# Designing a minibinder against an Enterobacteriaceae tail fiber assembly protein

The target is a tail fiber assembly protein from Enterobacteriaceae.

Target sequence: MNTYKFSSNIFYPYALEQDYRAAGTWPDDGCDVSDAVYREFTAEPPPGKMRITGVDGMPAWQALPPLTKEQLVNLMEQQRQMLRSKADLEISWRQDAADAGMITEKEMAELALWKTYRVLVMRLDSSTVPKIIWPSLPETINN

Starting binder: MSKKKKKKHRKVLEKVLKEIKEEGPPPFDVKKDLEKSFEFIEKVFEKRDKDIDEEILAEILFKIYKKIKSANNPIQVSTRQRDVRNEIILELL

Predicted complex (target, then binder):
């Protein structure tokens, strides 16, 4: 049984047809697809693939275009910011414990590791994309 | 759905957007996509005369955000947001 319409790389569930029509976005064209097709093409894409509308109007997997250097730098900067934010969180409360005279020996060692990690993350050179070697997270390195 | 309930739902959206901003700058303009999803979700439940719990609405918006954030390529953002939104709505109806 076909429970979805596929049009211009978007799945439209028939159960929501009236809602899409009320929003003015139900497609005039497209193909009815099985639940099996829907599940395959809404799952995590195969590595290096993206969903497209095939020539027959059905969903298909196509290779992602190679990323430009600008796109690679942007992805690297996003990763840097995420890792910096995690390090900030792990440092902040341990630094508070140190300032309050409440830090344990284990927490002090972890604080030092996270501070070193943050420095290494911030020193990575974005001009070396795509060959970036990210420092290991301290949670995989025990004292 | 009453104007009072719509104000409460809008406040949920604003709270979610504030929390996302506090996590750090997102890689894409997430606000516009989340606002569109919020409006669609609200209309779906309003048409069926169903109320959405405020905590559940926040959870839905965060799930959509996390899927947008995990996109490896900006081209995929719109399709991933739509896929997740539809799935969650159908699960709750």
């Amino acid at each position: 049984m076909n429970t979805y319409k596929f049009s211009s790389n978007i799945f439209y569930p028939y159960a929501l047809e009236q809602d899409y029509r009320a929003a003015g976005t139900w497609p005039d064209d497209g193909c009815d697809v099985s639940d099996a097709v829907y599940r395959e093409f809404t799952a995590e894409p195969p590595p290096g693939k993206m969903r497209i509308t095939g020539v027959d109007g059905m969903p298909a997997w196509q290779a992602l275009p190679p990323l430009t250097k600008e796109q690679l730098v942007n992805l690297m900067e996003q990763q840097r910011q995420m890792l910096r934010s995690k390090a900030d969180l792990e440092i902040s409360w341990r630094q508070d414990a140190a300032d309050a005279g409440m830090i344990t020996e284990k927490e002090m060692a972890e604080l030092a590791l996270w501070k070193t990690y943050r420095v290494l993350v911030m020193r990575l050179d974005s001009s070396t994309v795509p060959k970036i070697i990210w420092p290991s997270l301290p949670e995989t390195i025990n004292n | 759905m009453s104007k009072k309930k719509k104000k409460k739902h809008r406040k949920v959206l604003e709270k979610v957007l504030k929390e996302i901003k506090e996590e750090g700058p997102p890689p894409f303009d997430v606000k516009k996509d989340l606002e569109k999803s919020f409006e669609f979700i609200e209309k779906v439940f309003e048409k069926r005369d169903k109320d959405i719990d405020e905590e559940i609405l926040a959870e839905i918006l965060f799930k959509i955000y996390k899927k947008i954030k995990s996109a490896n390529n900006p081209i995929q953002v719109s399709t991933r947001q739509r896929d997740v939104r539809n799935e969650i709505i159908l699960e709750l109806l």

All structures and binding effects described here are computed, not measured.

## The helices facing target Y20

The first variant makes two changes in binder helix 4, I75→T and N86→Y, and its predicted binding is far weaker. I75 only grazes target M50, but N86 lies against target P13 and Y20 and hydrogen-bonds to Y20 and the F11 backbone. The variant has no reliable bound position, perhaps because a bulky tyrosine cannot reproduce the small amide's bonds.

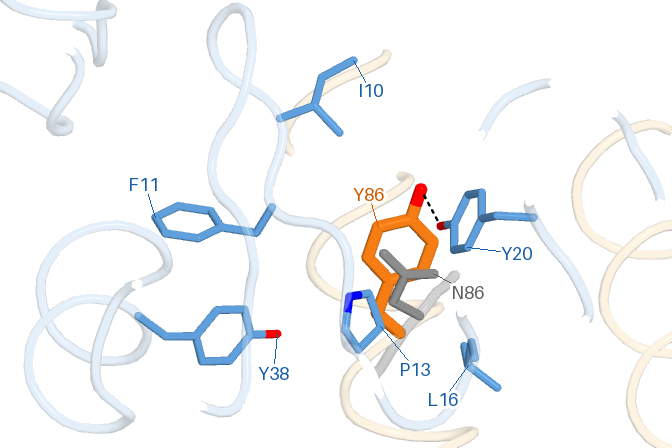
Binder N86→Y near target F11, P13 and Y20, with the old side chain gray, the new one orange and target residues blue. Only one of the repeated predictions is pictured each time, with dashes for its possible hydrogen bonds; the text goes by what most predictions agree on, which may be fewer bonds.

F40→Y in helix 2, with T79→R in helix 4, greatly underperforms the starting design in silico. F40 originally rests on target D19 and Y20, and T79 on target N9. Both replacements need more room, which may explain why the model cannot place this binder with confidence.

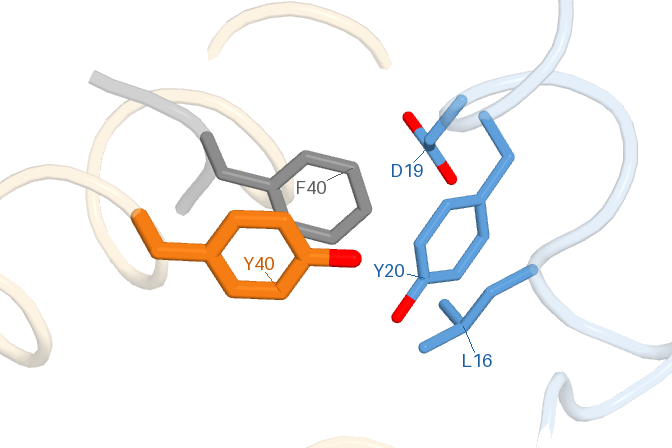
Binder F40→Y beside target L16, D19 and Y20.

## Around target D19 and M50

With K47→R and T79→S, predicted binding is stronger. In helix 2, K47 only brushes target Q18 and D19, whereas arginine packs against Q18 and forms a salt bridge with D19; its broad guanidinium group suits a carboxylate. The smaller S79 lightly touches target N9 and R51. Elsewhere, binder Q76 gains a hydrogen bond to the R51 backbone, and N86 gains contact with target L16 but loses its F11 bond. The salt bridge is a plausible source of the gain, and both changes are carried forward.

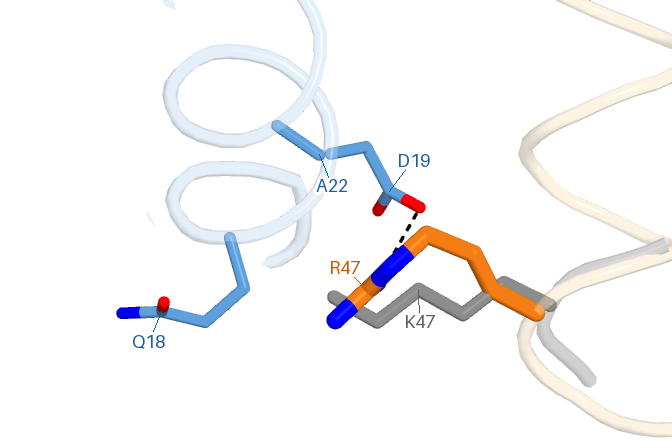
Binder K47→R beside target Q18, D19 and A22.

Combining R48→W and Q76→V weakens predicted binding relative to this new best design. At 48, in helix 2, a salt bridge to target D19 gives way to a hydrogen bond from neutral tryptophan. V76 still lies on target M50, but its side chain cannot bond to the R51 backbone. Either loss could matter.

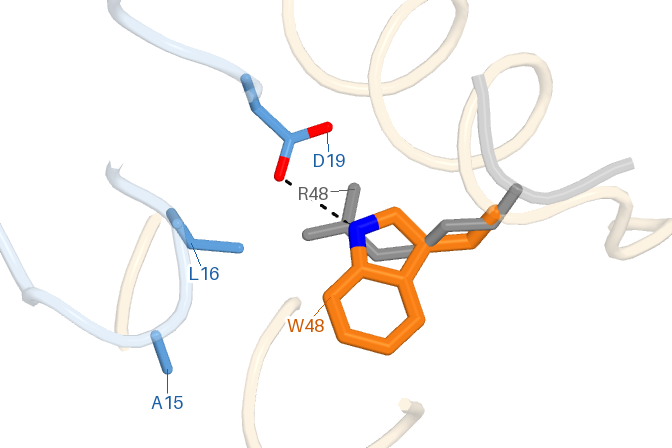
Binder R48→W near target A15, L16 and D19, with the old binder laid onto the new pose.

The variant carrying R47→Y and S79→Y underperforms by a wide margin in silico. No dependable complex emerges. Tyrosine cannot supply the charge that R47 offers target D19, and a ring at 79 may crowd target N9.

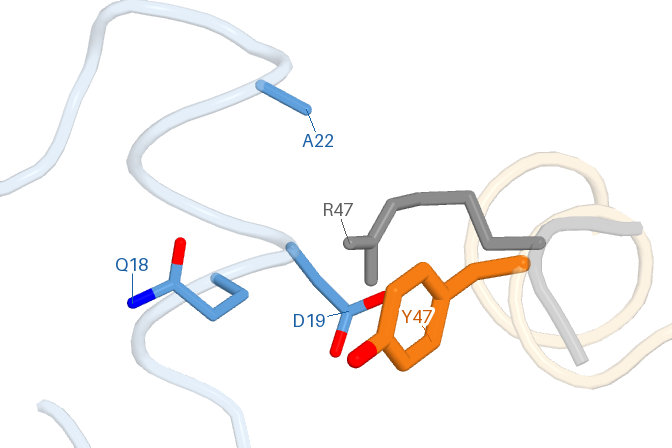
Binder R47→Y near target Q18, D19 and A22, with the variant laid onto the earlier pose.

Predicted binding is also much weaker with R47→F and I75→V, and the binder's placement is uncertain. I75 makes only a glancing contact, now with target P65, so removing the charge beside D19 seems the likelier cause.

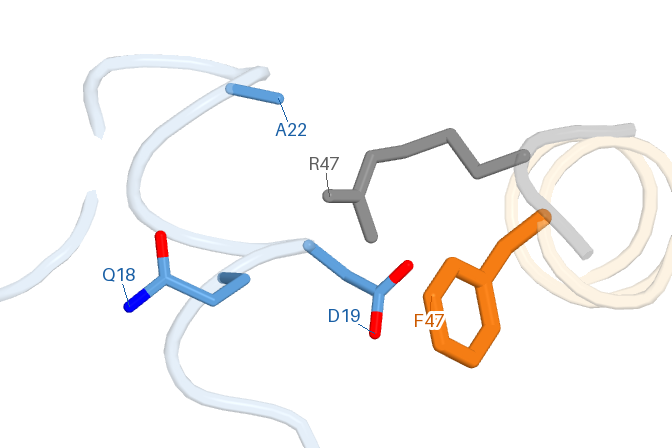
Binder R47→F near target Q18, D19 and A22, with the variant laid onto the earlier pose.

P74→M and Q76→K, early in helix 4, give weaker predicted binding. Neither residue at 74 holds a steady contact with the target. K76 loses both glutamine's packing on target M50 and its bond to the R51 backbone, suggesting that a charged tip suits this partly hydrophobic surface poorly.

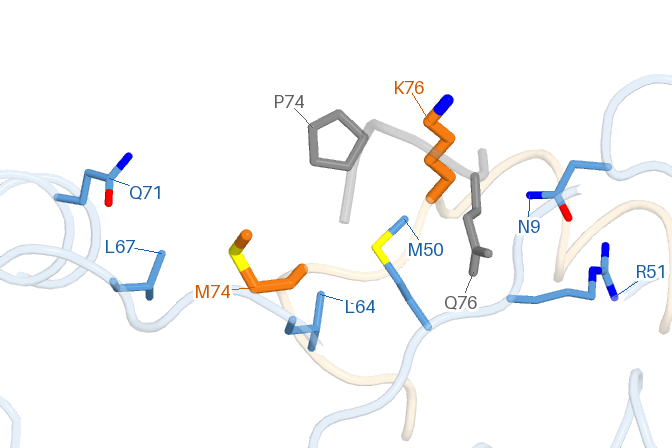
Binder P74→M and Q76→K near target M50, R51 and L64.

## The surface from target L16 to L64

Together, F40→L and N86→V greatly underperform in silico. Leucine removes the ring lying on target D19 and Y20, and valine removes the amide that bonds to Y20. Disturbing two neighbors of the same tyrosine may be why no convincing bound arrangement is found.

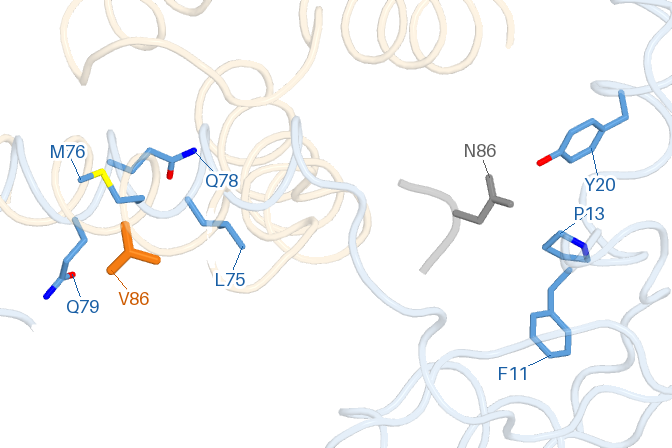
Binder N86→V with target F11, P13 and Y20, the variant laid onto the earlier pose.

Q76→F and E87→Y leave predicted binding about the same. F76 gives up the backbone hydrogen bond but covers target L64 as well as M50, so hydrophobic packing may compensate. Position 87, also in helix 4, just skims target Y38 either way. Neither change is kept.

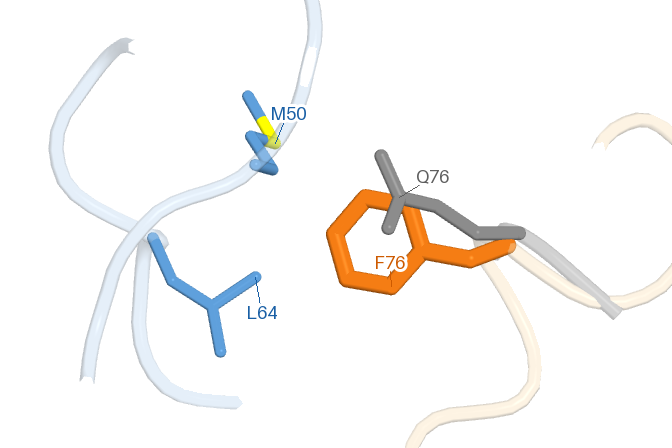
Binder Q76→F beside target M50 and L64, with the old binder laid onto the new pose.

For R48→V with N86→F, predicted binding is far weaker. These nonpolar side chains can make neither the salt bridge to target D19 nor the hydrogen bond to target Y20, and the model settles on no trustworthy complex.

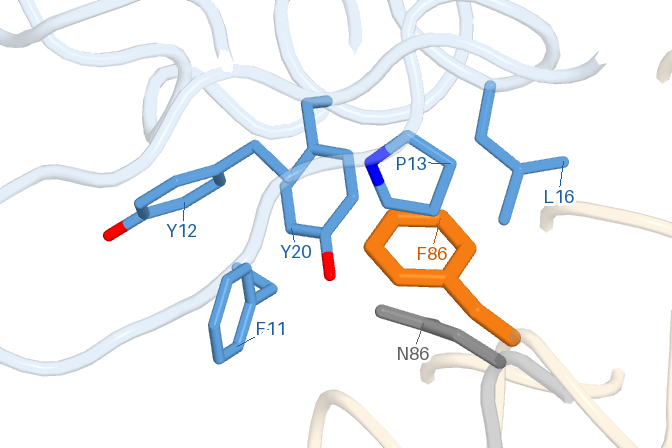
Binder N86→F near target F11, P13, L16 and Y20, with the variant laid onto the earlier pose.

The pair V44→M and P74→A underperforms in silico. In helix 2, methionine rests on target D19 as valine does, while 74 still has no lasting contact. Binder N86 regains its bond to the target F11 backbone as Q76 loses its bond to R51. This exchange does not clearly explain the decline.

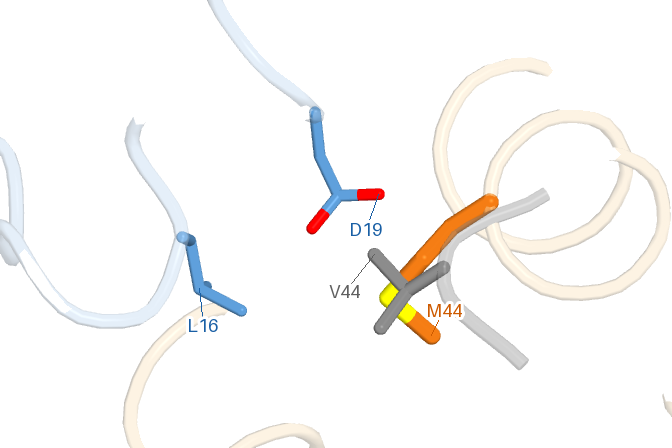
Binder V44→M beside target L16 and D19.

Predicted binding weakens with F40→H and R80→I. The smaller, more polar histidine keeps contact with target Y20 but not D19. In helix 4, I80 gives up arginine's light touch on target A43, E44 and P45. Binder N86 trades its L16 contact for the F11 bond, and Q76 loses its backbone bond. Reduced packing at 40 may contribute.

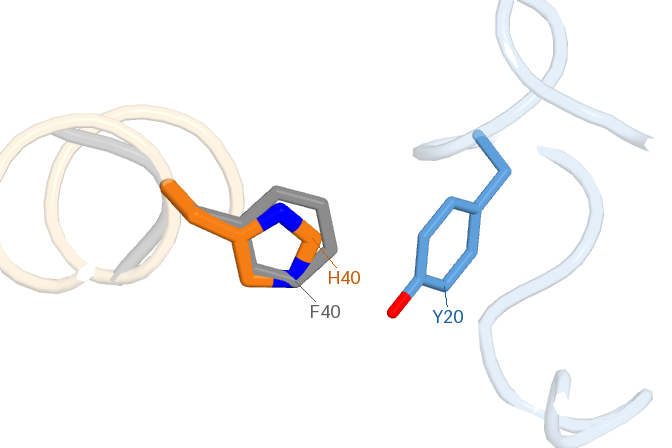
Binder F40→H beside target Y20, with the old binder laid onto the new pose.

V44→K with R80→H makes predicted binding much weaker, leaving the docking unresolved. Lysine might seem a good partner for target D19, but binder R47 and R48 already pair with it, and another charge may crowd them. The effect of H80 cannot be separated out.

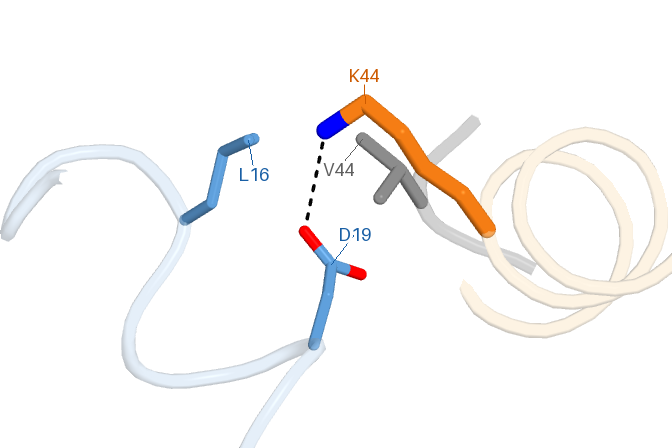
Binder V44→K beside target L16 and D19.

## Target I10, Y20 and the binder loop

R80→Y and R82→H together outperform the best design so far in silico. Y80 makes no steady target contact. Along the same helix, H82 keeps arginine's packing on target I10 and adds both packing and a hydrogen bond with Y20, a dual role that suits a polar ring. Binder P27, S79 and N86 pick up contacts with target Q78, N9 and Y20, respectively, while Q76 loses its backbone bond. The contacts point toward H82, though it is not tested alone. Both changes are kept.

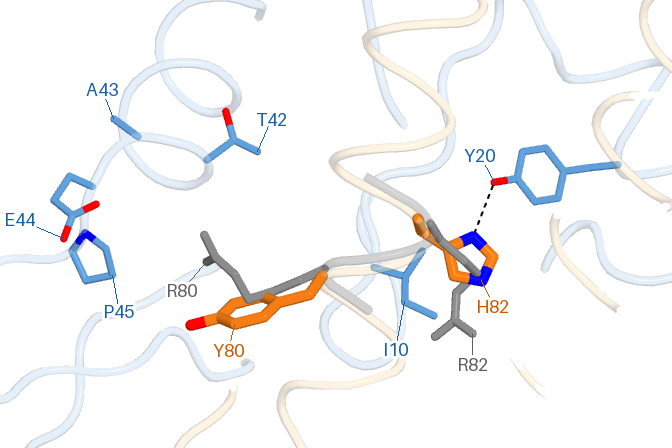
Binder R82→H and R80→Y with target I10, Y20 and E44.

Adding V44→F and S78→V produces no clear change in predicted binding. F44 packs on target L16 instead of D19, and V78 in helix 4 firms up a faint contact with target I10. However, binder P25, P27 and N86 lose their packing on target Q81, Q78 and Y20, respectively. Gains and losses may cancel, and the changes are dropped.

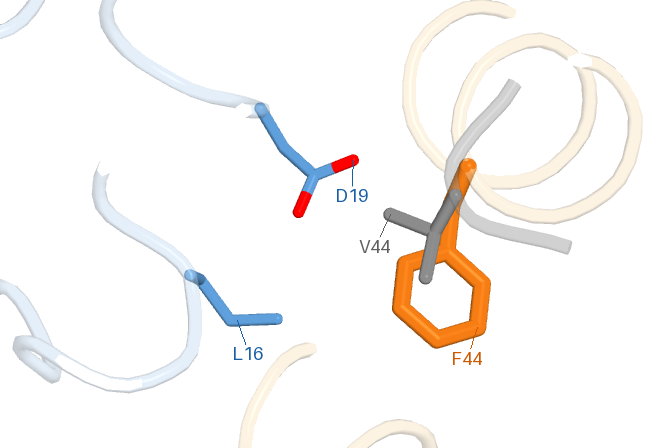
Binder V44→F beside target L16 and D19.

With P27→A and F40→V, the binder greatly underperforms in silico. Alanine in the loop no longer reaches target Q78, and valine loses the contacts with D19 and Y20, probably because it is too short. Binder S79 and N86 also lose their packing on target N9 and Y20.

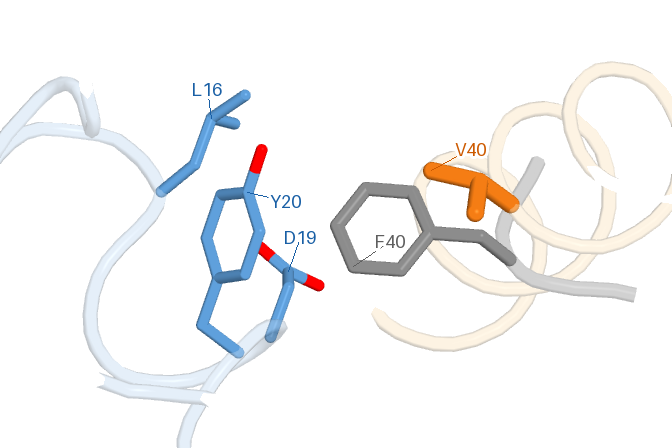
Binder F40→V near target L16, D19 and Y20.

Pairing P27→A with N86→F again gives far weaker predicted binding. A27 lacks a steady contact, and F86 merely grazes target Y20, where asparagine bonds to it and packs on P13, L16 and Y20. The binder shifts, losing R85's hydrogen bond to Y20 and the contacts of P25 and S79. The large ring appears to fit this site poorly.

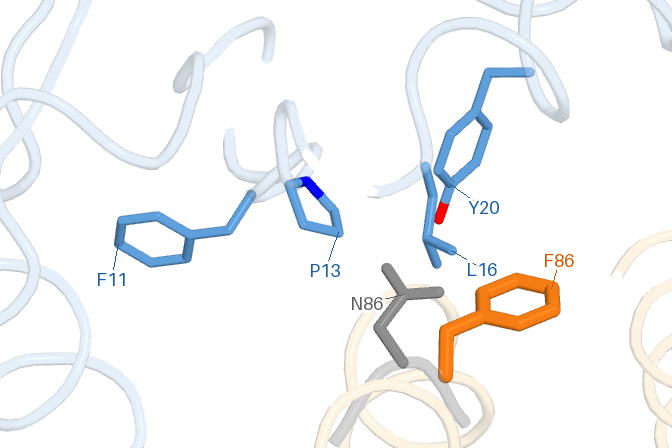
Binder N86→F near target F11, P13, L16 and Y20.

Two loop changes, P27→L and D51→K, strengthen predicted binding. Position 27 moves from polar target Q78 to L75, a natural hydrophobic partner for leucine. Binder position 51 has no steady contact before or after, though the change makes the binder more positive. F40 gains target A23, while P25 loses Q81, N86 loses L16, and H82 loses its hydrogen bond to Y20. The leucine pairing may account for the gain, and both changes are retained.

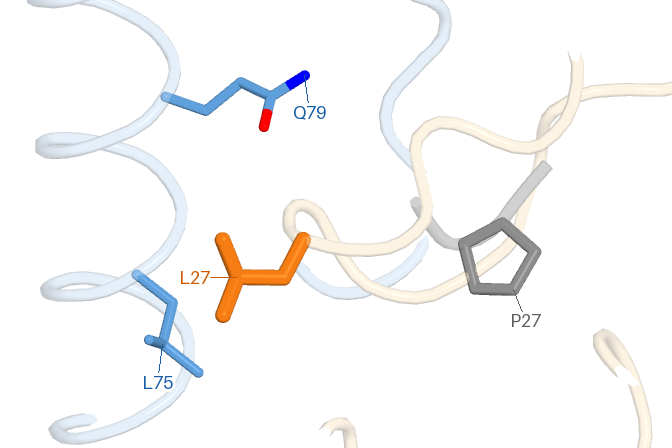
Binder P27→L near target L75 and Q79, with the old binder laid onto the new pose.

## What this target wants from a binder

The best design overall carries P27→L, K47→R, D51→K, T79→S, R80→Y and R82→H. Its interface is confidently modelled, and its predicted binding is far stronger than the starting design's.

Final binder: MSKKKKKKHRKVLEKVLKEIKEEGPPLFDVKKDLEKSFEFIEKVFERRDKKIDEEILAEILFKIYKKIKSANNPIQVSSYQHDVRNEIILELL

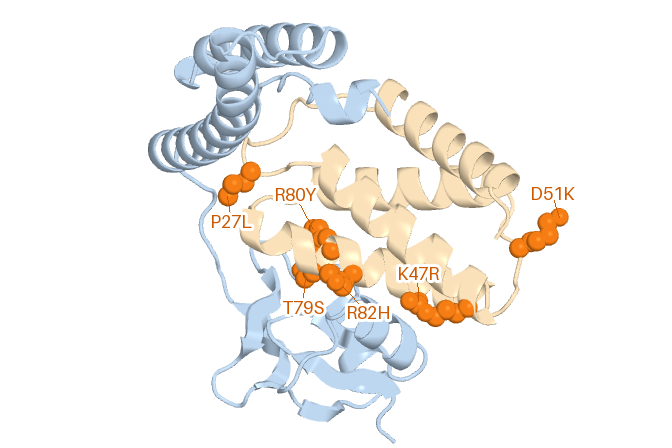
The final complex, with the target pale blue, the binder pale orange and side chains that differ from the start as orange spheres.

Because changes come in pairs, preferences at single positions remain inferences. The predictions favor surrounding target Y20 with binder F40 for packing, H82 to span I10 and Y20, and R85 and N86 for hydrogen bonds. Beside target D19, they favor arginines at 47 and 48, with valine at 44, where phenylalanine also appears tolerated.

The modelled interface also uses hydrophobic contacts: binder I89 and L90 on target L16, P26 and L27 on target L75, and I75 on target M50. Glutamine or phenylalanine at 76 suits M50, a small residue at 79 suits target N9, and binder D83 pairs with target R51.

The predictions argue against replacing F40, putting aromatic or nonpolar residues in place of N86, removing the charge at 47 or 48, placing a large side chain at 79, or introducing lysine at 44 or 76.